# Reading a Designed Interface on Lymphocyte Antigen 86

What is the target? It is lymphocyte antigen 86 from Clupeoidei, herrings and their relatives; the sequence shown may be one domain of it. In better-studied vertebrates this protein, also called MD-1, partners with the receptor RP105.

Target sequence: MALLFMSQAVLLFKATAEQVRWPEHVLCNSPNFQLSYVSCDPFQDVGLTLNPCPDLHSVQVNSSLSLVLNHSIEELYLSLDLIHGDQKPIHYDDSLCLSHLPRFTFCGRRKGELVNHDWPLKIKAIRYIKGQFNAEIRLVNQDGHQIACANVSLNKG

What does the site look like? It combines strand residues I90 to D94, nearby loops including Q87, K88, H100, L101 and R103, and a stretch from P120 through the helical residues K124 to Y128. Greasy and aromatic surfaces sit beside positive charges (K88, R103, K124, R127) and negative ones (D93, D94).

What meets it? An 82-residue minibinder, the first baseline. Its N-terminal loop lies near target Y92 and R103, helix 3 near K124 and Y128, and helix 4 along K88 to D94.

Starting binder sequence: MIQGLSPEERRALVELLRERGRDALADLFENNPEDDDPVGMKFEAYEEAGEPVPDLDDPEFAAELRRDLDDIQAVAREVRAR

In silico complex, binder last:
């Protein structure tokens, strides 16, 4: 009985295989602020947390990143594209690791090593934005290899 | 979000923004020495001036914000490349 049920579940998942993606992770789900993400890296999920969830009175949050490196990060570049409505994306980038300026203790780590890093953020923009936003956040190393990818959905009432 | 600017990097960024004629952006970073959220600083500046706070739905404001972020990021890349 249980073996037959599991076989049917596998067949159902196979029927939707061309649309397979990582599970959605909900970071915040309050009445006026919903935030979730899905890894857009075909080879791995990514661990993101945000604590506490920001609101109008508390824009200071501790964010965290957890992942195992598929490639080394002598250099590491952040790219973020924010999408709102049908307007052109708003683009942001940053150099997190440069060989002459390793800004974080994880800079220079090698394939197979864990990155588990927390950093405090003050996200004042949360007080002012309204509506539905999507973002694509990518980390890329010195060789153009993708280190992580996350598609983020944010709704602010 | 230009996280983790050292005091020296922030001074260099402000100077380069002024050299490029972007005094309003340079003022944002000078007036908010511990703040790494340029988008939030821009919104807050409107509020502190008693002006209506713009909406990202406004295409003129969105275009202005894109240009501001492009300029800030170009200068930040220059500061960090040396």
């Amino acid at each position: 009985m249980a073996l037959l049920f599991m076989s049917q579940a596998v067949l159902l998942f196979k029927a939707t295989a061309e649309q397979v993606r990582w599970p959605e992770h909900v970071l915040c789900n309050s009445p006026n602020f919903q935030l979730s993400y899905v890894s857009c890296d075909p080879f791995q999920d990514v661990g993101l947390t945000l604590n506490p969830c920001p609101d109008l009175h508390s824009v200071q949050v501790n964010s965290s990143l957890s992942l195992v490196l598929n490639h080394s990060i002598e250099e590491l570049y952040l790219s973020l594209d924010l999408i709102h409505g049908d307007q052109k994306p708003i683009h942001y980038d940053d150099s997190l690791c440069l060989s002459h300026l390793p800004r974080f203790t994880f800079c220079g780590r090698r394939k197979g090593e864990l990155v588990n890093h927390d950093w405090p953020l003050k996200i004042k923009a949360i007080r002012y934005i309204k509506g539905q936003f999507n973002a694509e956040i990518r980390l890329v190393n010195q060789d153009g290899h993708q280190i992580a990818c996350a598609n983020v959905s944010l709704n602010k009432g | 979000m230009i996280q983790g600017l050292s005091p020296e990097e922030r001074r260099a960024l402000v100077e380069l923004l002024r050299e490029r004629g972007r005094d309003a952006l340079a003022d944002l970073f000078e007036n908010n020495p511990e703040d790494d959220d340029p988008v939030g600083m821009k919104f807050e500046a409107y509020e502190e001036a008693g002006e209506p706070v713009p909406d990202l739905d406004d295409p003129e404001f969105a275009a202005e914000l894109r240009r501001d972020l492009d300029d800030i990021q170009a200068v930040a890349r220059e500061v960090r490349a040396r």

Every structure and every binding effect described here is computed, not measured. Each candidate is compared with the current baseline, and replaces it only if predicted to be better.

## M1→Y, A62→Y, R77→H, R82→T

What if the binder's first residue and helix 4 residue 62 become tyrosine, while R77 in helix 4 becomes histidine and R82 at the C-terminal end becomes threonine?

Result: The candidate is predicted to bind far worse, so the baseline stays. Y62 gains contact with target Q87, K88 and I90, where A62 makes little. But M1's backbone H-bond to target Y92 disappears, and R77's salt bridge with target D93 gives way to an H-bond from H77 to D93's backbone. Perhaps the added ring cannot repay weaker contacts elsewhere; the four changes are not separated.

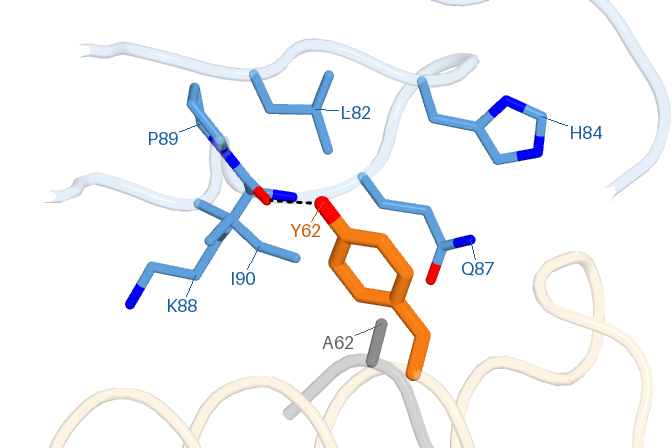
Close-up of A62→Y, with the old side chain gray, the new one orange and target residues such as Q87, K88 and I90 blue. In every panel, a dashed line is a polar contact in that particular model; only those that persist from model to model count as bonds in the text.

## V39→Y, D57→S, P59→M, R82→N

Can helix 3 carry a tyrosine at 39 while D57 in the loop becomes serine, P59 methionine and R82 asparagine?

Result: Predicted affinity is much lower, and the baseline stands. V39 rests against target A125; Y39 instead lies against target I90 and Y92. S57 loses D57's H-bond to target H84, while positions 59 and 82 make only slight contact before and after. Tyrosine is far larger than valine and may disturb the fit, though the other changes could share the blame.

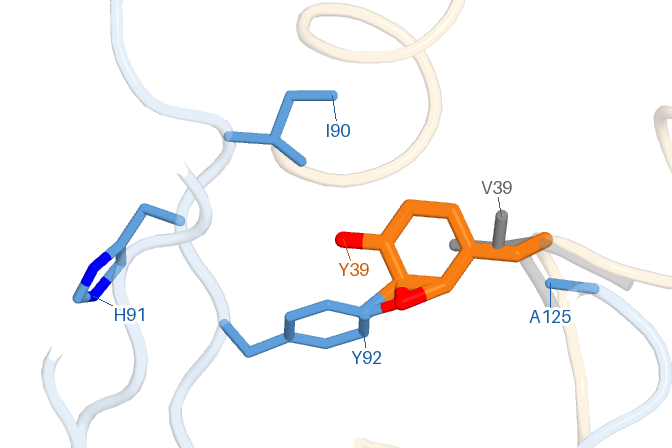
Close-up of V39→Y beside target residues I90, Y92 and A125.

## Q73→L

What does a single change in helix 4, from polar glutamine to greasy leucine, do at residue 73?

Result: It is expected to leave affinity about the same, so the baseline is kept. Q73 contacts target Y92 and H-bonds to the backbone of target D93. L73 keeps the Y92 contact but loses the H-bond. Nonpolar packing against an aromatic residue may offset the missing polar contact.

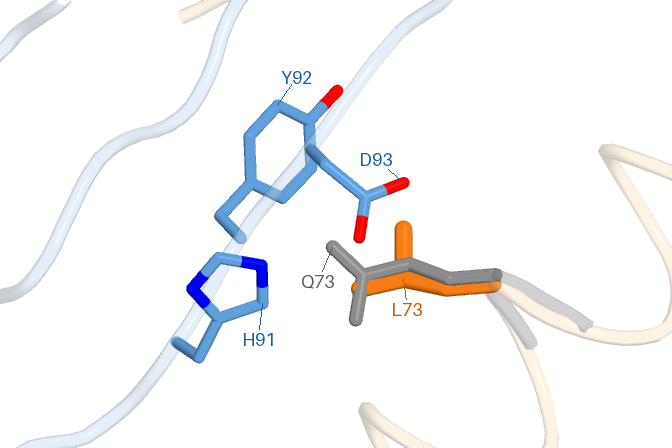
Close-up of Q73→L near target residues H91, Y92 and D93.

## G4→R, G40→D, F43→Y, E47→Y

What if loop residue G4 becomes arginine and helix 3 takes aspartate at 40 and tyrosine at 43 and 47?

Result: The candidate is computed to be unfavorable, and the baseline remains. D40 gains contact with target K124 and H-bonds to the backbone of K124 and A125. Y43 still covers target Y128 and I129, but Y47 loses E47's H-bond to Y128. R4 makes a backbone H-bond to target R103 as Q3 loses its own. New contacts alone evidently do not ensure a gain, and no single change can be blamed.

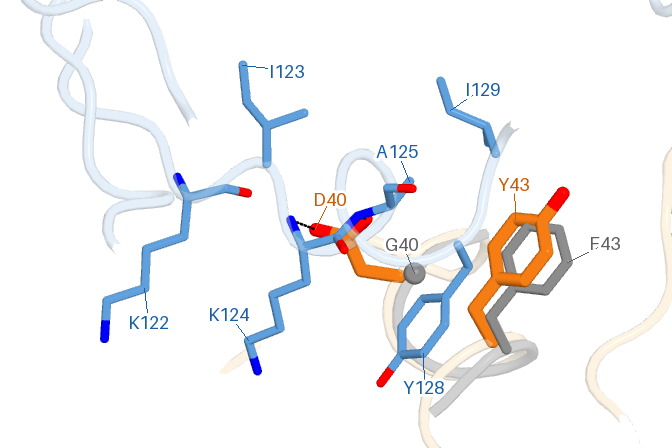
Close-up of G40→D and F43→Y with target residues K124, A125, Y128 and I129.

## E9→M, A62→L, A81→H, R82→M

Does more bulk help, with methionine at 9 in helix 1, leucine at 62 and histidine at 81 in helix 4, and methionine at 82?

Result: This candidate is predicted to bind worse, so the baseline is unchanged. M9 reaches target L101, L62 contacts target Q87, and H81 meets target L98. M82 loses R82's slight contact with target H100, and elsewhere I2 and R66 lose packing against target Y92 and I90. The gains and losses do not clearly explain the result.

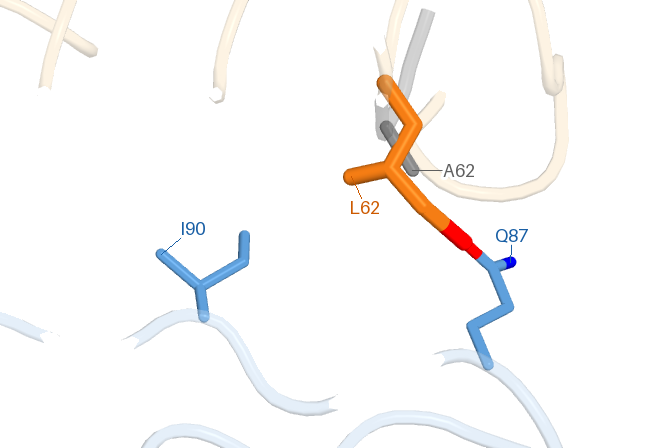
Close-up of A62→L with target residues Q87 and I90.

## Q3→D, E9→V, R66→Y, R77→L

What follows when loop residue Q3 becomes aspartate, E9 valine, and the helix 4 arginines R66 and R77 become tyrosine and leucine?

Result: The changes are expected to reduce affinity, and the baseline holds. D3 forms a salt bridge with target R103, but Y66 loses R66's H-bonds to the backbone of target K88 and P89, and L77 loses the salt bridge with target D93. The whole binder also shifts, costing M1 and I2 their backbone H-bonds to target Y92. Losing two positive side chains may matter, but the changes come together.

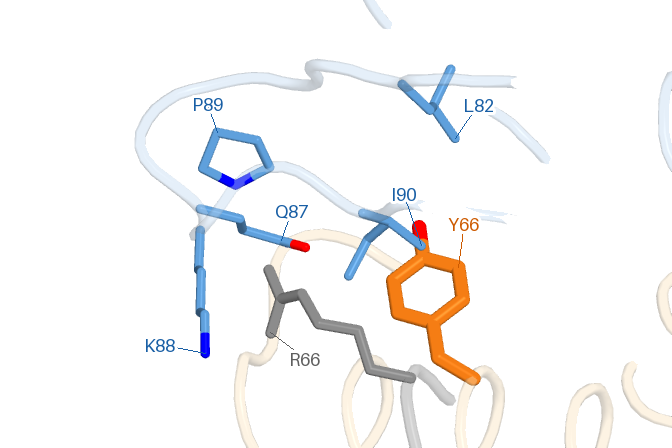
Close-up of R66→Y beside target residues K88, P89 and I90.

## E44→Q

How much does the negative charge at helix 3 residue 44 matter if glutamine, similar in size but neutral, replaces glutamate?

Result: Predicted affinity is essentially unchanged, so the baseline stays in place. E44 contacts target K124 and forms a salt bridge with it; Q44 keeps the contact and makes an H-bond instead. A polar, uncharged partner for the lysine seems sufficient here.

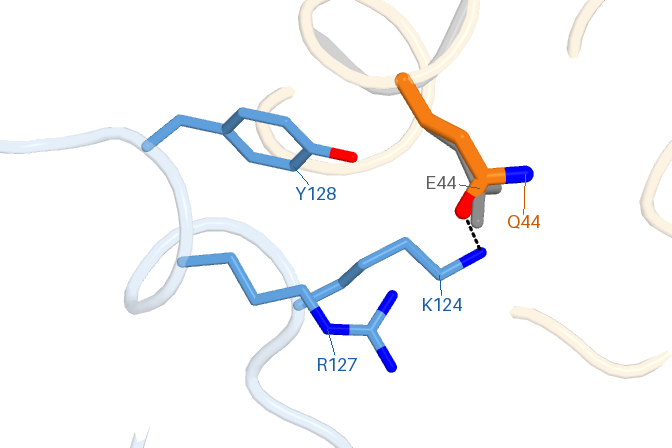
Close-up of E44→Q with target residues K124, R127 and Y128.

## M1→S, E44→A, V53→S, R80→L

Can the binder do without several larger side chains, with serine at 1 and 53, alanine at 44 and leucine at 80 in helix 4?

Result: The candidate is computed to be neither clearly favorable nor unfavorable, and the baseline is retained. S1 keeps a backbone H-bond to target Y92 and adds one to D94. A44 loses the salt bridge with target K124 but touches Y128. L80 loses R80's salt bridge with target D94, yet keeps the backbone H-bond to H100 and contact with R103. Removing R80's like charge near R103 may offset part of the loss.

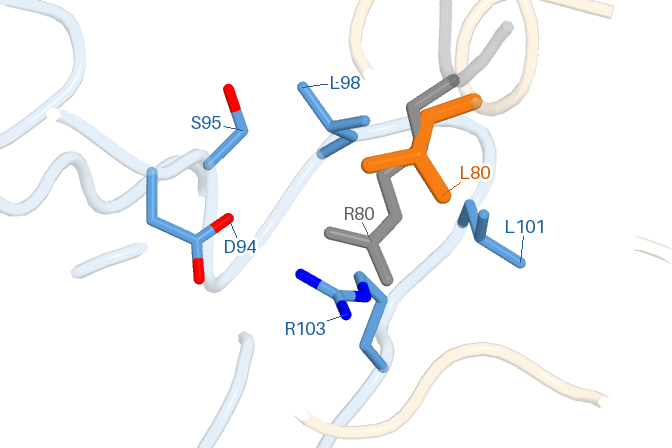
Close-up of R80→L with target residues D94, L101 and R103.

## M1→Y, Q3→N, E9→L, L65→R

What if the N-terminal loop takes tyrosine at 1 and asparagine at 3, with leucine at 9 and arginine at 65 in the helices?

Result: The candidate is predicted to bind worse; the baseline is not replaced. Y1 keeps its backbone H-bond to target Y92 but loses packing there. N3 preserves Q3's backbone H-bond to R103 and its contact with L121. L9 reaches target L101, and R65 H-bonds to Q87, while V39 and F43 lose contacts with A125 and I129. Such mixed effects leave the cause open.

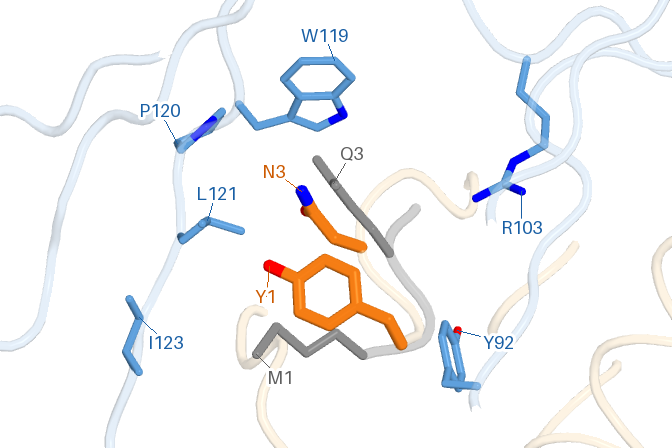
Close-up of M1→Y and Q3→N near target residues Y92, R103 and L121.

## A62→F

What does a large aromatic ring do by itself at helix 4 residue 62?

Result: No real difference in affinity is predicted, and the baseline continues. F62 lies against target H84, Q87 and I90, far more contact than A62 makes. Meanwhile I2 loses its backbone H-bond to Y92, F43 its contact with I129, and R77 its salt bridge with D93. The new nonpolar contact may simply balance these losses.

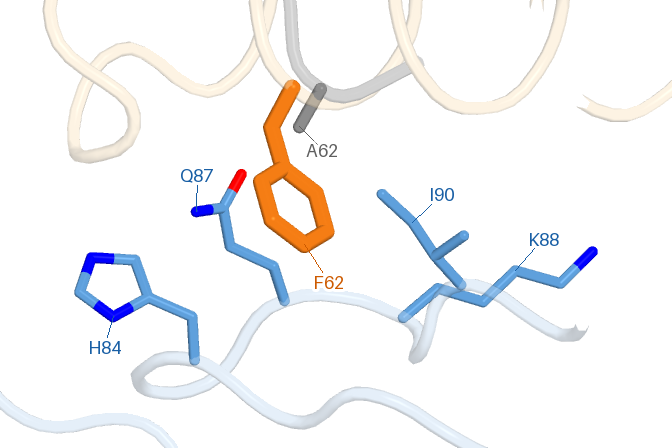
Close-up of A62→F with target residues H84, Q87 and I90.

## V53→L, R66→Y, Q73→K, R77→Y

How does the interface respond to leucine at loop residue 53, with tyrosine at 66 and 77 and lysine at 73 in helix 4?

Result: Predicted affinity is lower, so the baseline survives. L53 gains contact with target Y128. Y66 keeps only the I90 contact, losing R66's H-bonds to the backbone of K88 and P89. K73 gives up Q73's packing on Y92 and H-bond to the backbone of D93, while Y77 swaps a salt bridge with D93 for a backbone-directed H-bond. Weaker polar anchoring along helix 4 is a plausible, unisolated cause.

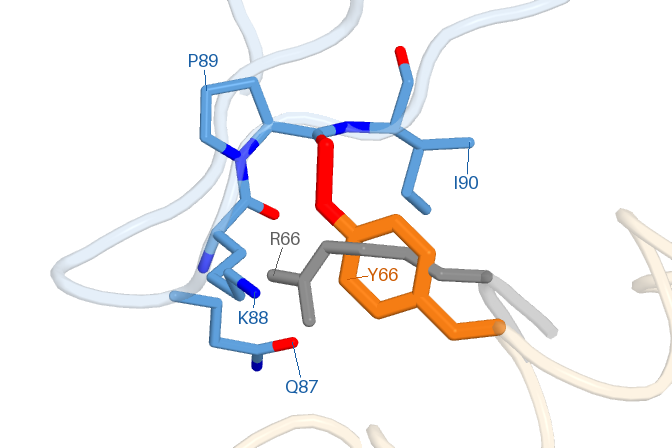
Close-up of R66→Y with target residues Q87, K88, P89 and I90.

## Q3→L, V14→I, K42→L, A49→L

What if Q3 becomes leucine while V14 in helix 1 becomes isoleucine, and K42 and A49 in helix 3 become leucine?

Result: The set is expected to reduce affinity, leaving the baseline as it is. L3 loses Q3's backbone H-bond to target R103 and its packing on L121. Positions 14, 42 and 49 have no steady target contact before or after. The lost loop contacts may contribute, but effects within the binder cannot be excluded.

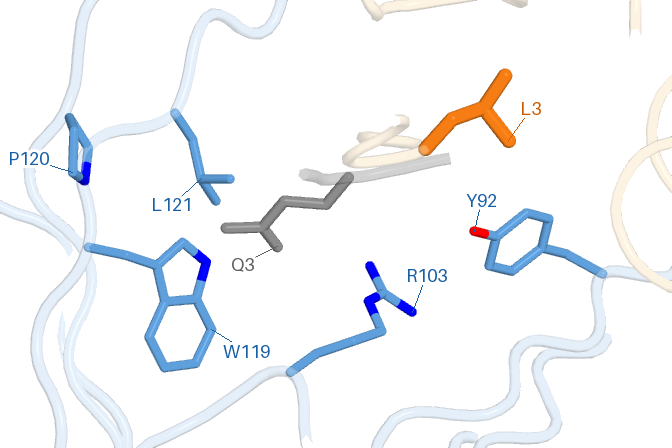
Close-up of Q3→L near target residues Y92, R103 and L121.

## D35→F, E44→Y, A62→R, R77→D

Can aromatic residues replace the acids at 35 and 44, with arginine at 62 and aspartate at 77?

Result: The candidate is computed to be unfavorable, and the baseline persists. F35 and Y44 still touch target K124, but both salt bridges to it are gone. R62 contacts Q87 and I90 and H-bonds to the backbone of K88. D77 loses R77's salt bridge with D93. Placing a negative charge near target D93 may be unhelpful, though its share is unknown.

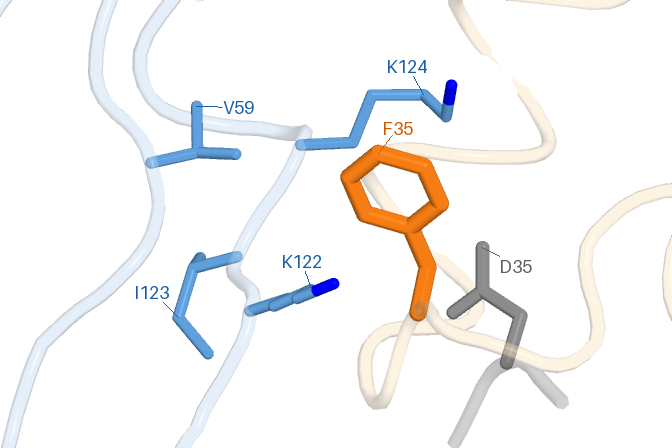
Close-up of D35→F with target residues K122 and K124.

## L56→T

What happens when loop residue L56 alone trades its greasy side chain for a smaller, polar one?

Result: Predicted affinity is lower, and the baseline stays put. T56 keeps the backbone H-bond to target Q87 and contact with F133, and even adds contact with I129 and an H-bond to the backbone of K130. Less nonpolar bulk near F133 may explain the loss, although the listed contacts alone do not show it.

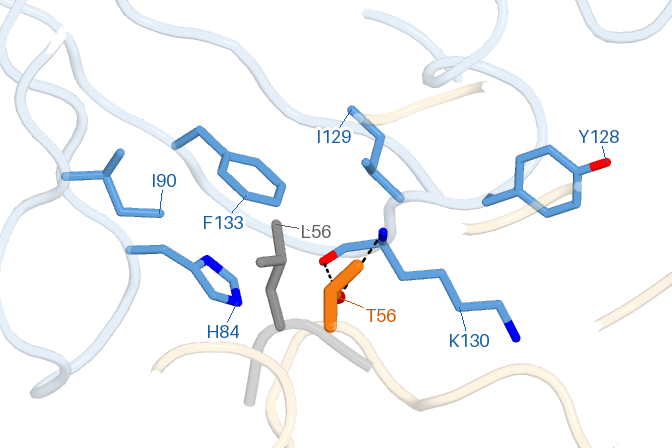
Close-up of L56→T with target residues I129, K130 and F133.

## Q3→M

What does methionine alone do at loop residue 3?

Result: This change is predicted to bind better, so M3 enters the new baseline. M3 keeps Q3's backbone H-bond to target R103 but loses packing on L121, and M1 loses its backbone H-bond to Y92. These contacts do not explain the gain.

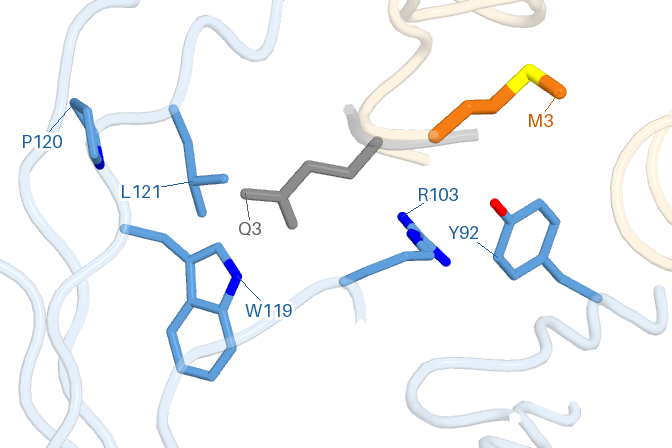
Close-up of Q3→M with target residues Y92, R103 and L121.

## G40→S, D58→E, L69→F, R80→K

Starting from the M3 baseline, what do serine at 40, glutamate at 58, phenylalanine at 69 and lysine at 80 do?

Result: Affinity is expected to fall sharply, so the M3 baseline is kept. S40 touches target K124 and H-bonds to A125's backbone, and F69 reaches Y92. K80 retains the salt bridge with D94 but loses R80's backbone H-bond to H100 and contact with L101. M3 and D37 also lose H-bonds to the target, and E58 loses slight contact. Since K80 keeps the positive charge, charge alone cannot account for the drop.

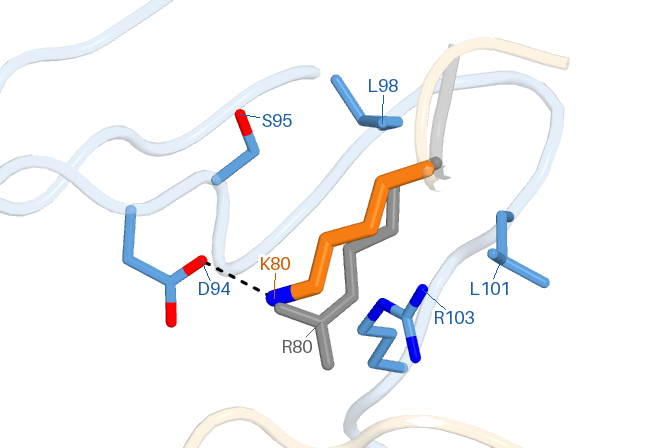
Close-up of R80→K with target residues D94, L101 and R103.

## I2→M

Is methionine a useful exchange for isoleucine at loop residue 2?

Result: It is predicted to make almost no difference, and the M3 baseline remains. M2 packs against target L121 and K122, where I2 makes only slight contact. V39, however, loses contact with A125, and D37 its H-bond to that residue's backbone. Both side chains are nonpolar, which may be why the balance hardly moves.

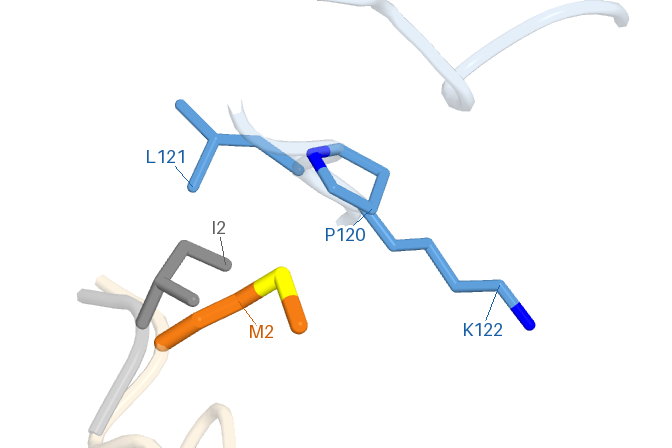
Close-up of I2→M with target residues P120, L121 and K122.

## E44→D, D58→N, P59→S, Q73→M

What if residue 44 keeps its acid in shorter form, while D58 becomes asparagine, P59 serine and Q73 methionine?

Result: The combination is predicted to bind better and becomes the baseline. D44 forms salt bridges with target K124 and R127 and H-bonds to Y128, whereas E44 pairs only with K124. M73 loses Q73's H-bonds to the backbone of H91 and D93, but packs against Y92 and D93. N58 and S59 make only slight contact, as before. Broader charge pairing may help, but the credit cannot be divided.

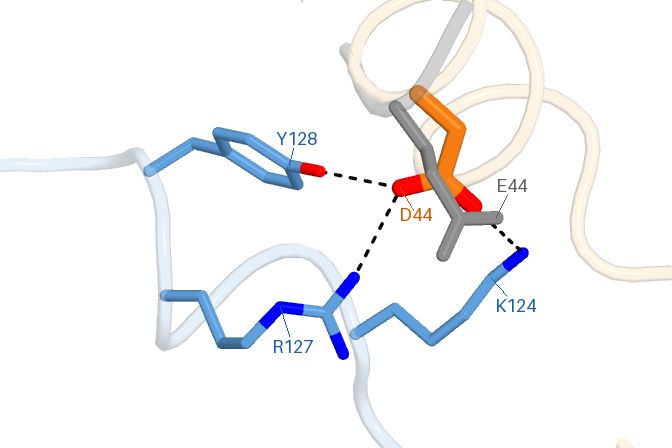
Close-up of E44→D with target residues K124, R127 and Y128.

## The overall best design

Which design comes out ahead? The latest baseline, carrying Q3→M, E44→D, D58→N, P59→S and Q73→M, is predicted to bind better than the start.

Final binder sequence: MIMGLSPEERRALVELLRERGRDALADLFENNPEDDDPVGMKFDAYEEAGEPVPDLDNSEFAAELRRDLDDIMAVAREVRAR

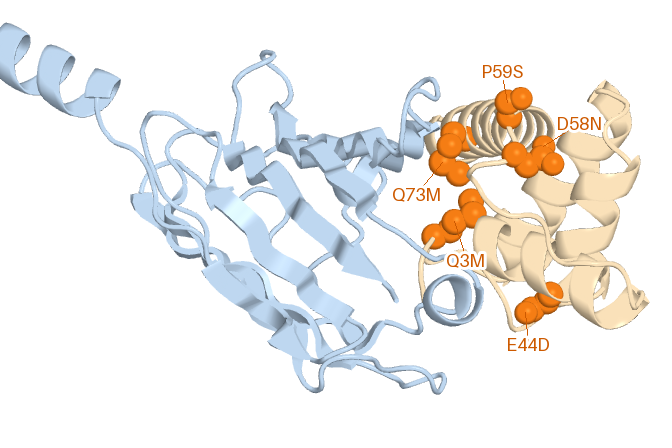
The whole final complex, with the target pale blue, the binder pale orange and the side chains that differ from the start shown as orange spheres.

## What this target wants from a binder

Which positions carry the modelled interface? In helix 3, F43 covers target Y128 and I129, while D44 and E47 address K124, R127 and Y128. In helix 4, R66 holds the backbone of K88 and P89, M73 meets Y92, and R77 and R80 pair with D93 and D94. The N-terminal loop and L56 complete the contact.

What side chains do the predictions favor? At 3, methionine is the clearest gain, though its contacts do not say why; aspartate, asparagine and leucine appear only in losing combinations. At 56, leucine is favored over threonine. At 44, an acid suits the basic surroundings, yet glutamine alone costs nothing noticeable, so charge is helpful at most, not proven essential. At 73, nonpolar residues are tolerated: leucine is neutral alone, and methionine belongs to a winning set. At 62, extra bulk brings contacts but no predicted gain.

What should be avoided? Replacing R66 or R77 is a risk, since every candidate that does so is predicted to be worse, but always alongside other changes. The R77 salt bridge may not be indispensable, because A62→F loses it without a predicted penalty. R80 is similarly uncertain: leucine appears in a neutral set, lysine in a much worse one. The broader lesson is to match charge and greasy surface while keeping existing anchors, and not to count new contacts as proof of better binding.